Side-chain swaps in a nanobody against a DUF4773 domain-containing protein from Cerambycidae

Target sequence: MNTGKAGQRTSSRYITFNGCRCNGLQCDCCVGIDLANSPHHEVCLIIQIIPNEVTLKGTIRLDGNDIYTGQLDPSVAPVCLPPLPSVCLAINHVDLQKRQACTKLTFVVFTLVKFPCIGQQNGQLVVEANTYV

Starting nanobody, numbered sequentially along the chain: QVQLQESGGGLVQAGGSLRLSCAASERTLSTYDVGWFRQAPGREREFLAQINWSGSNTYYAESVKDRTTISRDNAKNTVYLEMNNLNADDTGIYFCAADAPGPSDSSNGYDYWGQGTQVTVSS

Co-folded model of the target and the binder:
């Protein structure tokens, strides 16, 4: 089942990322964050198809608690983590026609992790291959 | 792979304004976040401003926010930086940089960089 996990592992002194996982109408991308002088945090981006809608729903879950839920569109501002206000999840790209979303974790304006793009195939969400448009 | 070319630099009088352009070829910028940076002699490169891919969000470094505007014109495939009330400390090489959409194995921030354009502020 390696084809559903296009994202490469990204590990640094502060960041642990093991790719995204898709199952049916939902994909989860989770990152461990271990900054100096701060407790460990896990943030997950959850992307879902909503059956009666033409867009994607994004949920941000921090340490097991949903801190944001909304529809993905080009105008969505970055959502920053309350315990780490310089660390934010941002939309890198969204294409509503393709039902494609690409997101990233940033420190201020600098990218820490780019999540693989999530797209639709045959009514289900998949992690897309590393194909840039 | 996008190629970036800055223009609009040169000699500017103190108290004046600059307007720099970052034009792209090979690819449209409409899917890229774009930032402007500068580097004065003997100093590290300094972030100035970023505009996201859709144009809905902008960020400015605190040191320049009161006199700086970043904008984009996707029809011209160009991002602009305007800065007013220039002084000698604004002298340096100005770079635009673009962050590609999609996955990356690196934490580089910006994937593509222009060659830079020199701005010199005279009194």

Nothing was measured at the bench, and every structure and effect on binding described here is a computed prediction.

1. Variant S54L/S107A had lower predicted affinity than its parent, the starting nanobody, and could not be placed reliably on the target. In CDR2, S54 had rested against target P74 and hydrogen-bonded to its backbone, whereas S107 in CDR3 had only grazed the target. Leucine has no hydroxyl and needs more room, which made S54L the likelier cause, although the swaps were not tested apart.

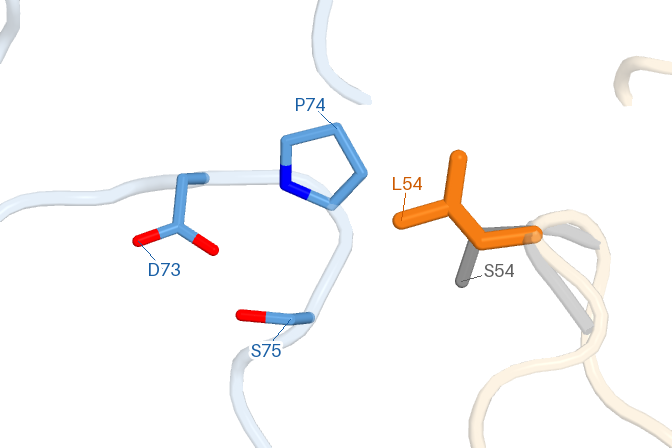
S54L laid onto the parent's pose near target D73, P74 and S75, with the old side chain gray, the new one orange and target residues blue. Each close-up shows one of several predicted models, with close polar atoms joined by dashes; the text goes by what most predictions agree on, which may be fewer bonds.

2. With Y32F/D99A/S104G, the computed affinity fell far below the parent's, and no dependable pose emerged. D99 in CDR3 had formed salt bridges with target K104 and K114 and a hydrogen bond with target T111. Binder Y32 had scarcely reached the target, and S104 had lain against target K114. Removing the carboxylate that paired with the lysines was probably the most damaging of these changes.

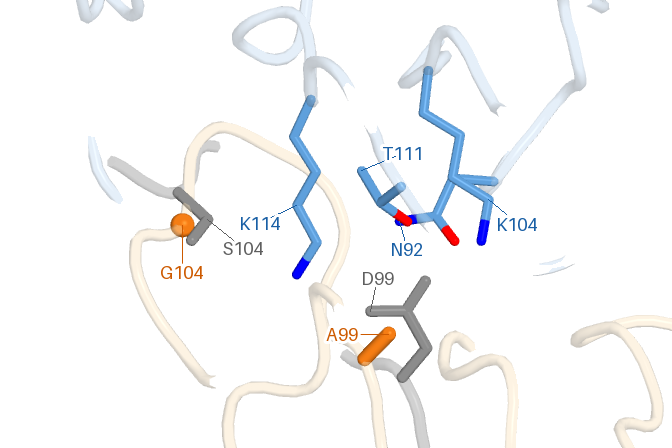
D99A and S104G with target N92, K104, T111 and K114.

3. In the modelled complex, A100G bound more favorably than the parent and took its place. This CDR3 position kept its backbone hydrogen bond to target K114 and gained one to target N92, which binder G102 gave up. Farther along the loop, the G109 backbone now bonded to target T111, and Y110 packed against target F110. Glycine allows backbone angles that alanine disfavors, so it may have let the loop settle differently.

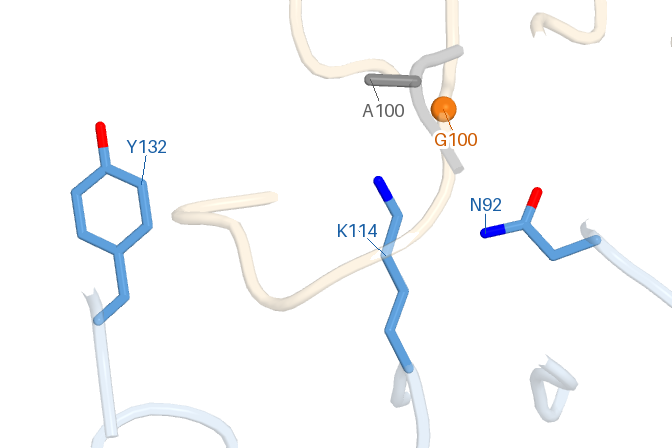
A100G with target N92, K114 and Y132.

4. G100L was predicted to bind about as tightly as the parent, which was retained. The pose shifted: the backbone bond to target K114 survived, but the one to target N92 was lost, as was the bond from binder G109 to target T111. Binder P103 moved from target N130 to T131. The complex apparently accommodated leucine by rearranging, so small size alone could not explain the preferences at position 100.

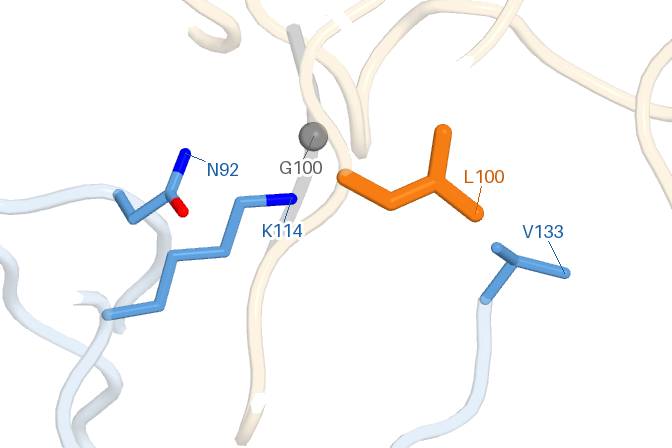
G100L with target N92, K114 and V133.

5. Relative to the parent, S104N made the predicted interaction neither stronger nor weaker, and it was set aside. The CDR3 serine had packed against target K114, while asparagine merely brushed that lysine and target T10. The serine's contact therefore seemed to contribute little.

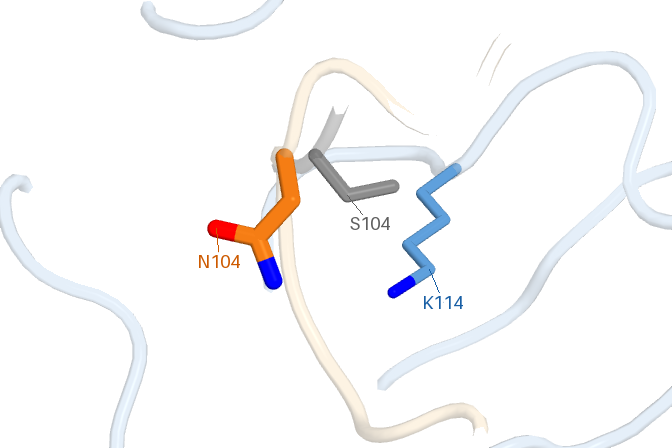
S104N beside target K114.

6. Variant S56Y/P103G/S104N showed higher predicted affinity and became the parent. In CDR2, Y56 gave up the serine's hydrogen bond to the backbone of target P74 but packed against both P74 and S75, as a broad aromatic ring can. In CDR3, G103 kept only light contact with target N130 and Y132, where proline had packed, and N104 now lay against target Q8. S104N alone had made no difference, which pointed to the other swaps or to their combination with it.

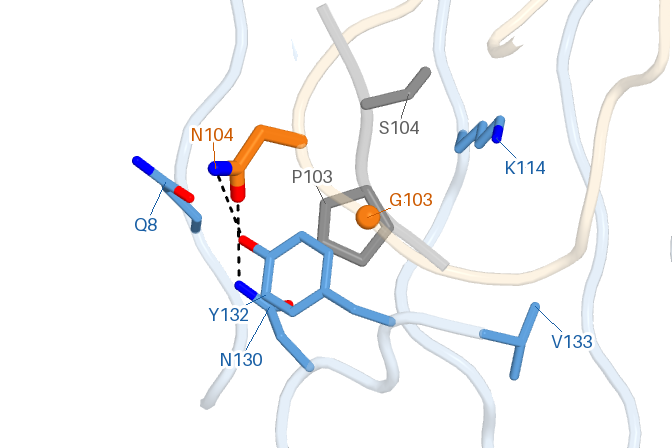
P103G and S104N with target Q8, K114, N130, Y132 and V133.

7. For S54D/G109E, the expected affinity dropped steeply from the parent's, and the model found no convincing pose. Aspartate replaced the hydroxyl of S54 with a charged group that normally cannot donate a hydrogen bond to the backbone of target P74. Glutamate added bulk and charge where the backbone of CDR3 G109 had paired with that of target T111. Either swap could have disturbed a close fit.

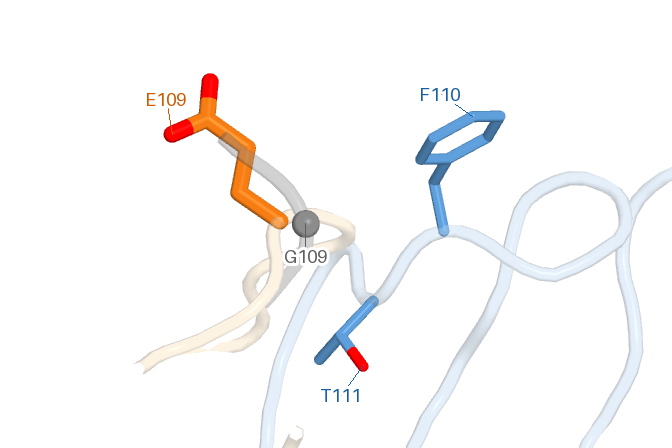
G109E laid onto the parent's pose near target F110 and T111.

8. In the model, Y56S/G102F/G103P bound about as favorably as the parent and was not carried forward. S56 recovered its hydrogen bond to target P74, while P103 made only glancing contacts. F102 in CDR3 kept the backbone bond to target K114 and added packing against target C117 and T131, and the backbone of binder P101 bonded to target N92. Gains at position 102 may have offset the reversions, but the variant showed only that a large side chain could fit there.

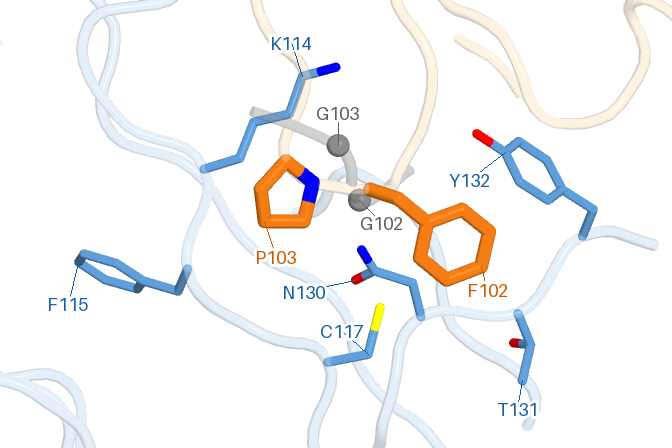
G102F and G103P with target K114, F115, C117, N130, T131 and Y132.

9. G102Q was predicted to bind more tightly and became the new parent. The glycine's backbone bond to target K114 gave way to a hydrogen bond from glutamine to the backbone of target T131. A long, flexible side chain ending in an amide presumably reached a polar partner that glycine could not.

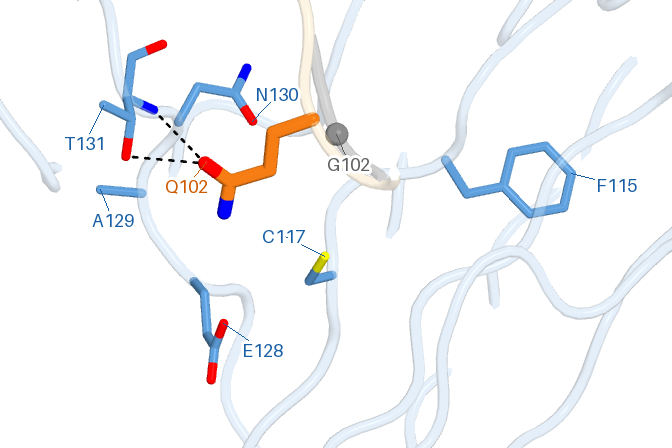
G102Q with target F115, C117, E128, A129, N130 and T131.

10. Relative to the parent, W53M/P101T made the computed interaction much weaker and left the pose unresolved. W53 in CDR2 had packed against target P74, I91, N92, H93 and V94 and hydrogen-bonded to the I91 backbone. Methionine offers neither the broad indole face nor its NH donor. P101 in CDR3 had packed against target H93 and C102, so both swaps disturbed the same patch and their effects could not be separated.

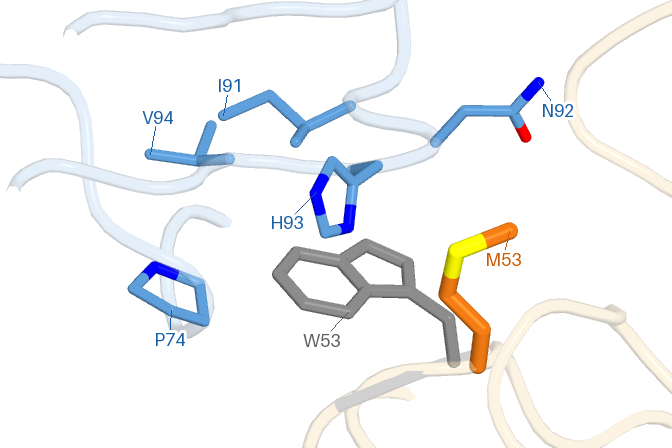
W53M with target P74, I91, N92, H93 and V94.

11. Variant T31Q had a predicted affinity similar to the parent's and was not kept. At this CDR1 position, glutamine only skimmed target N92 and H93, as threonine had. Binder P101 gained packing against target N92, without evident benefit.

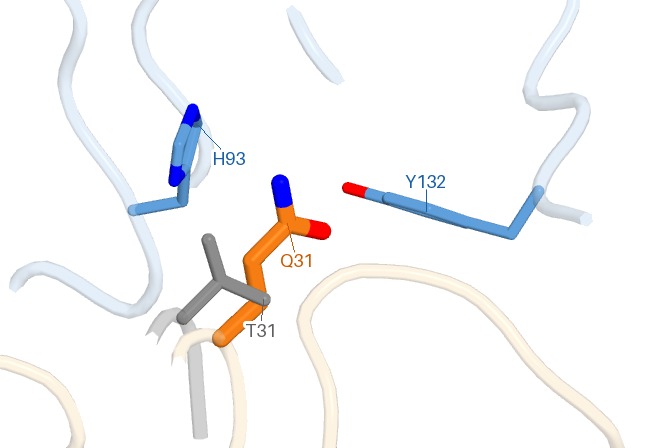
T31Q with target H93 and Y132.

12. With T31S/Y59V/G100I, the modelled affinity was greatly reduced from the parent's. S31 made no lasting contact, and V59 in CDR2 still met target V109 but no longer reached P78 as tyrosine had. I100 preserved the backbone bonds to target N92 and K114, while binder N57 and Y110 gained packing against target P78 and V109, respectively. These modest changes did not explain so large a fall, though the lost aromatic ring or strain from a β-branched residue in CDR3 might have contributed.

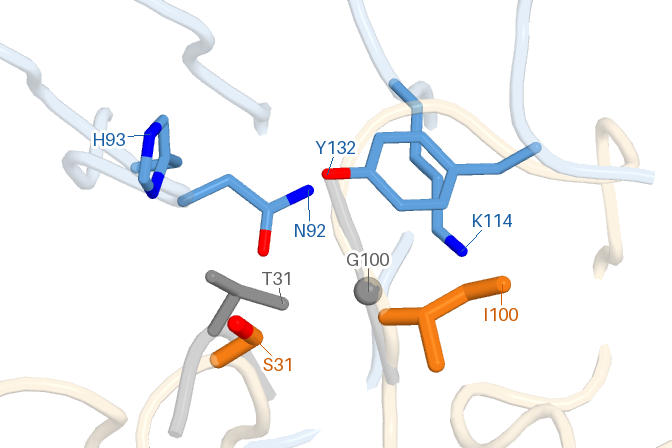
G100I and T31S with target N92, H93, K114 and Y132.

13. In the computed complex, T31Q/Q50F bound more favorably than the parent and replaced it. Q31 now packed against target H93, and F50 in CDR2 met target V109, as glutamine had. Binder P101 gained packing against target N92, and Y110 gained a hydrogen bond to the backbone of target V109. Because T31Q alone had been neutral in the same parent, the gain implicated Q50F, by itself or together with Q31. A nonpolar ring probably suited the valine better than an amide did.

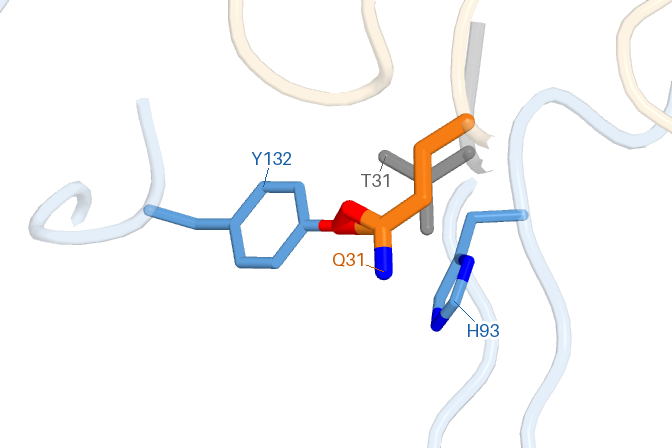
T31Q in the T31Q/Q50F variant, with target H93 and Y132.

14. Y56F was expected to bind much like the parent, which stayed in place. Phenylalanine packed against target P74 and S75 just as tyrosine had, suggesting that the ring supplied this contact and the hydroxyl was dispensable.

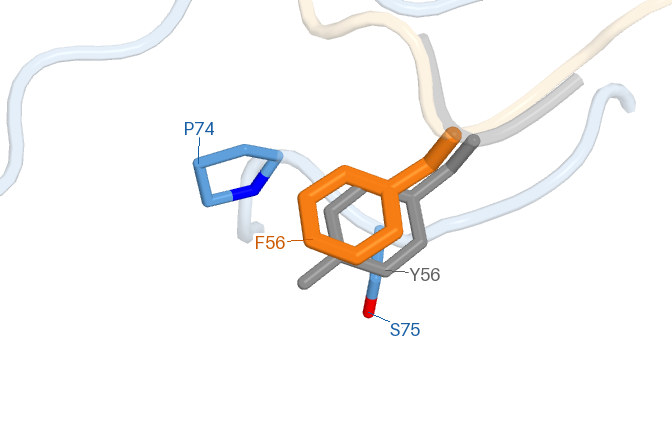
Y56F with target P74 and S75.

15. Relative to the parent, G100R made the predicted interaction far weaker, with no trustworthy pose. The G100 backbone had bonded to target N92 and K114. Since leucine had been tolerated in an earlier parent, bulk alone was an unlikely explanation. Arginine's positive charge may have been repelled by target K114 or competed with the target's lysines for binder D99.

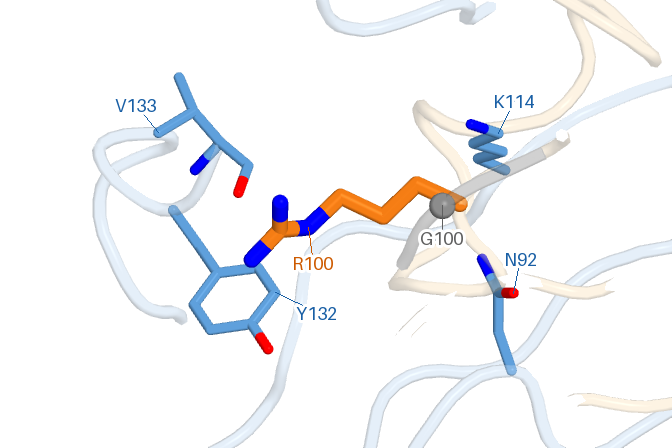
G100R laid onto the parent's pose near target N92, K114, Y132 and V133.

The best design overall was variant 13, which carried T31Q/Q50F/S56Y/A100G/G102Q/P103G/S104N. It was predicted to bind far better than the starting nanobody, through a confidently modelled interface.

Final sequence: QVQLQESGGGLVQAGGSLRLSCAASERTLSQYDVGWFRQAPGREREFLAFINWSGYNTYYAESVKDRTTISRDNAKNTVYLEMNNLNADDTGIYFCAADGPQGNDSSNGYDYWGQGTQVTVSS

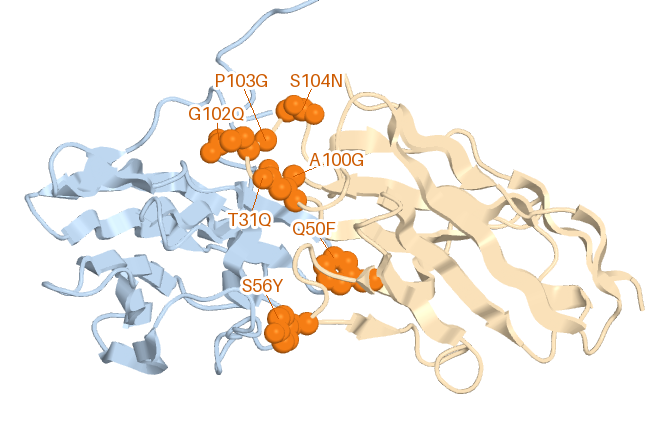
The whole final complex, with the target pale blue, the binder pale orange and side chains that differ from the start shown as orange spheres.

Taken together, the predictions favored a binder that met target K104 and K114 with acidic side chains, supplied by D33, D99 and D111. They favored tryptophan at binder position 53, with P101 nearby, against the target strand from I91 to V94, and the small hydroxyl side chain of S54 beside target P74. Aromatic rings at binder positions 37, 47, 50, 59 and 110 covered target V109 and F110, and either tyrosine or phenylalanine served at position 56.

In CDR3, the predictions favored glycines at 100 and 109, whose backbones bonded to target N92, K114 and T111, and glutamine at 102, which in the final model lay against target C117 and N130. Binder positions 31 and 104 appeared more permissive. The clearest swap to avoid was arginine at 100. Replacing binder W53, S54, Y59, D99, P101 or G109, or placing isoleucine at 100, also looked risky, although that evidence came only from variants with several swaps.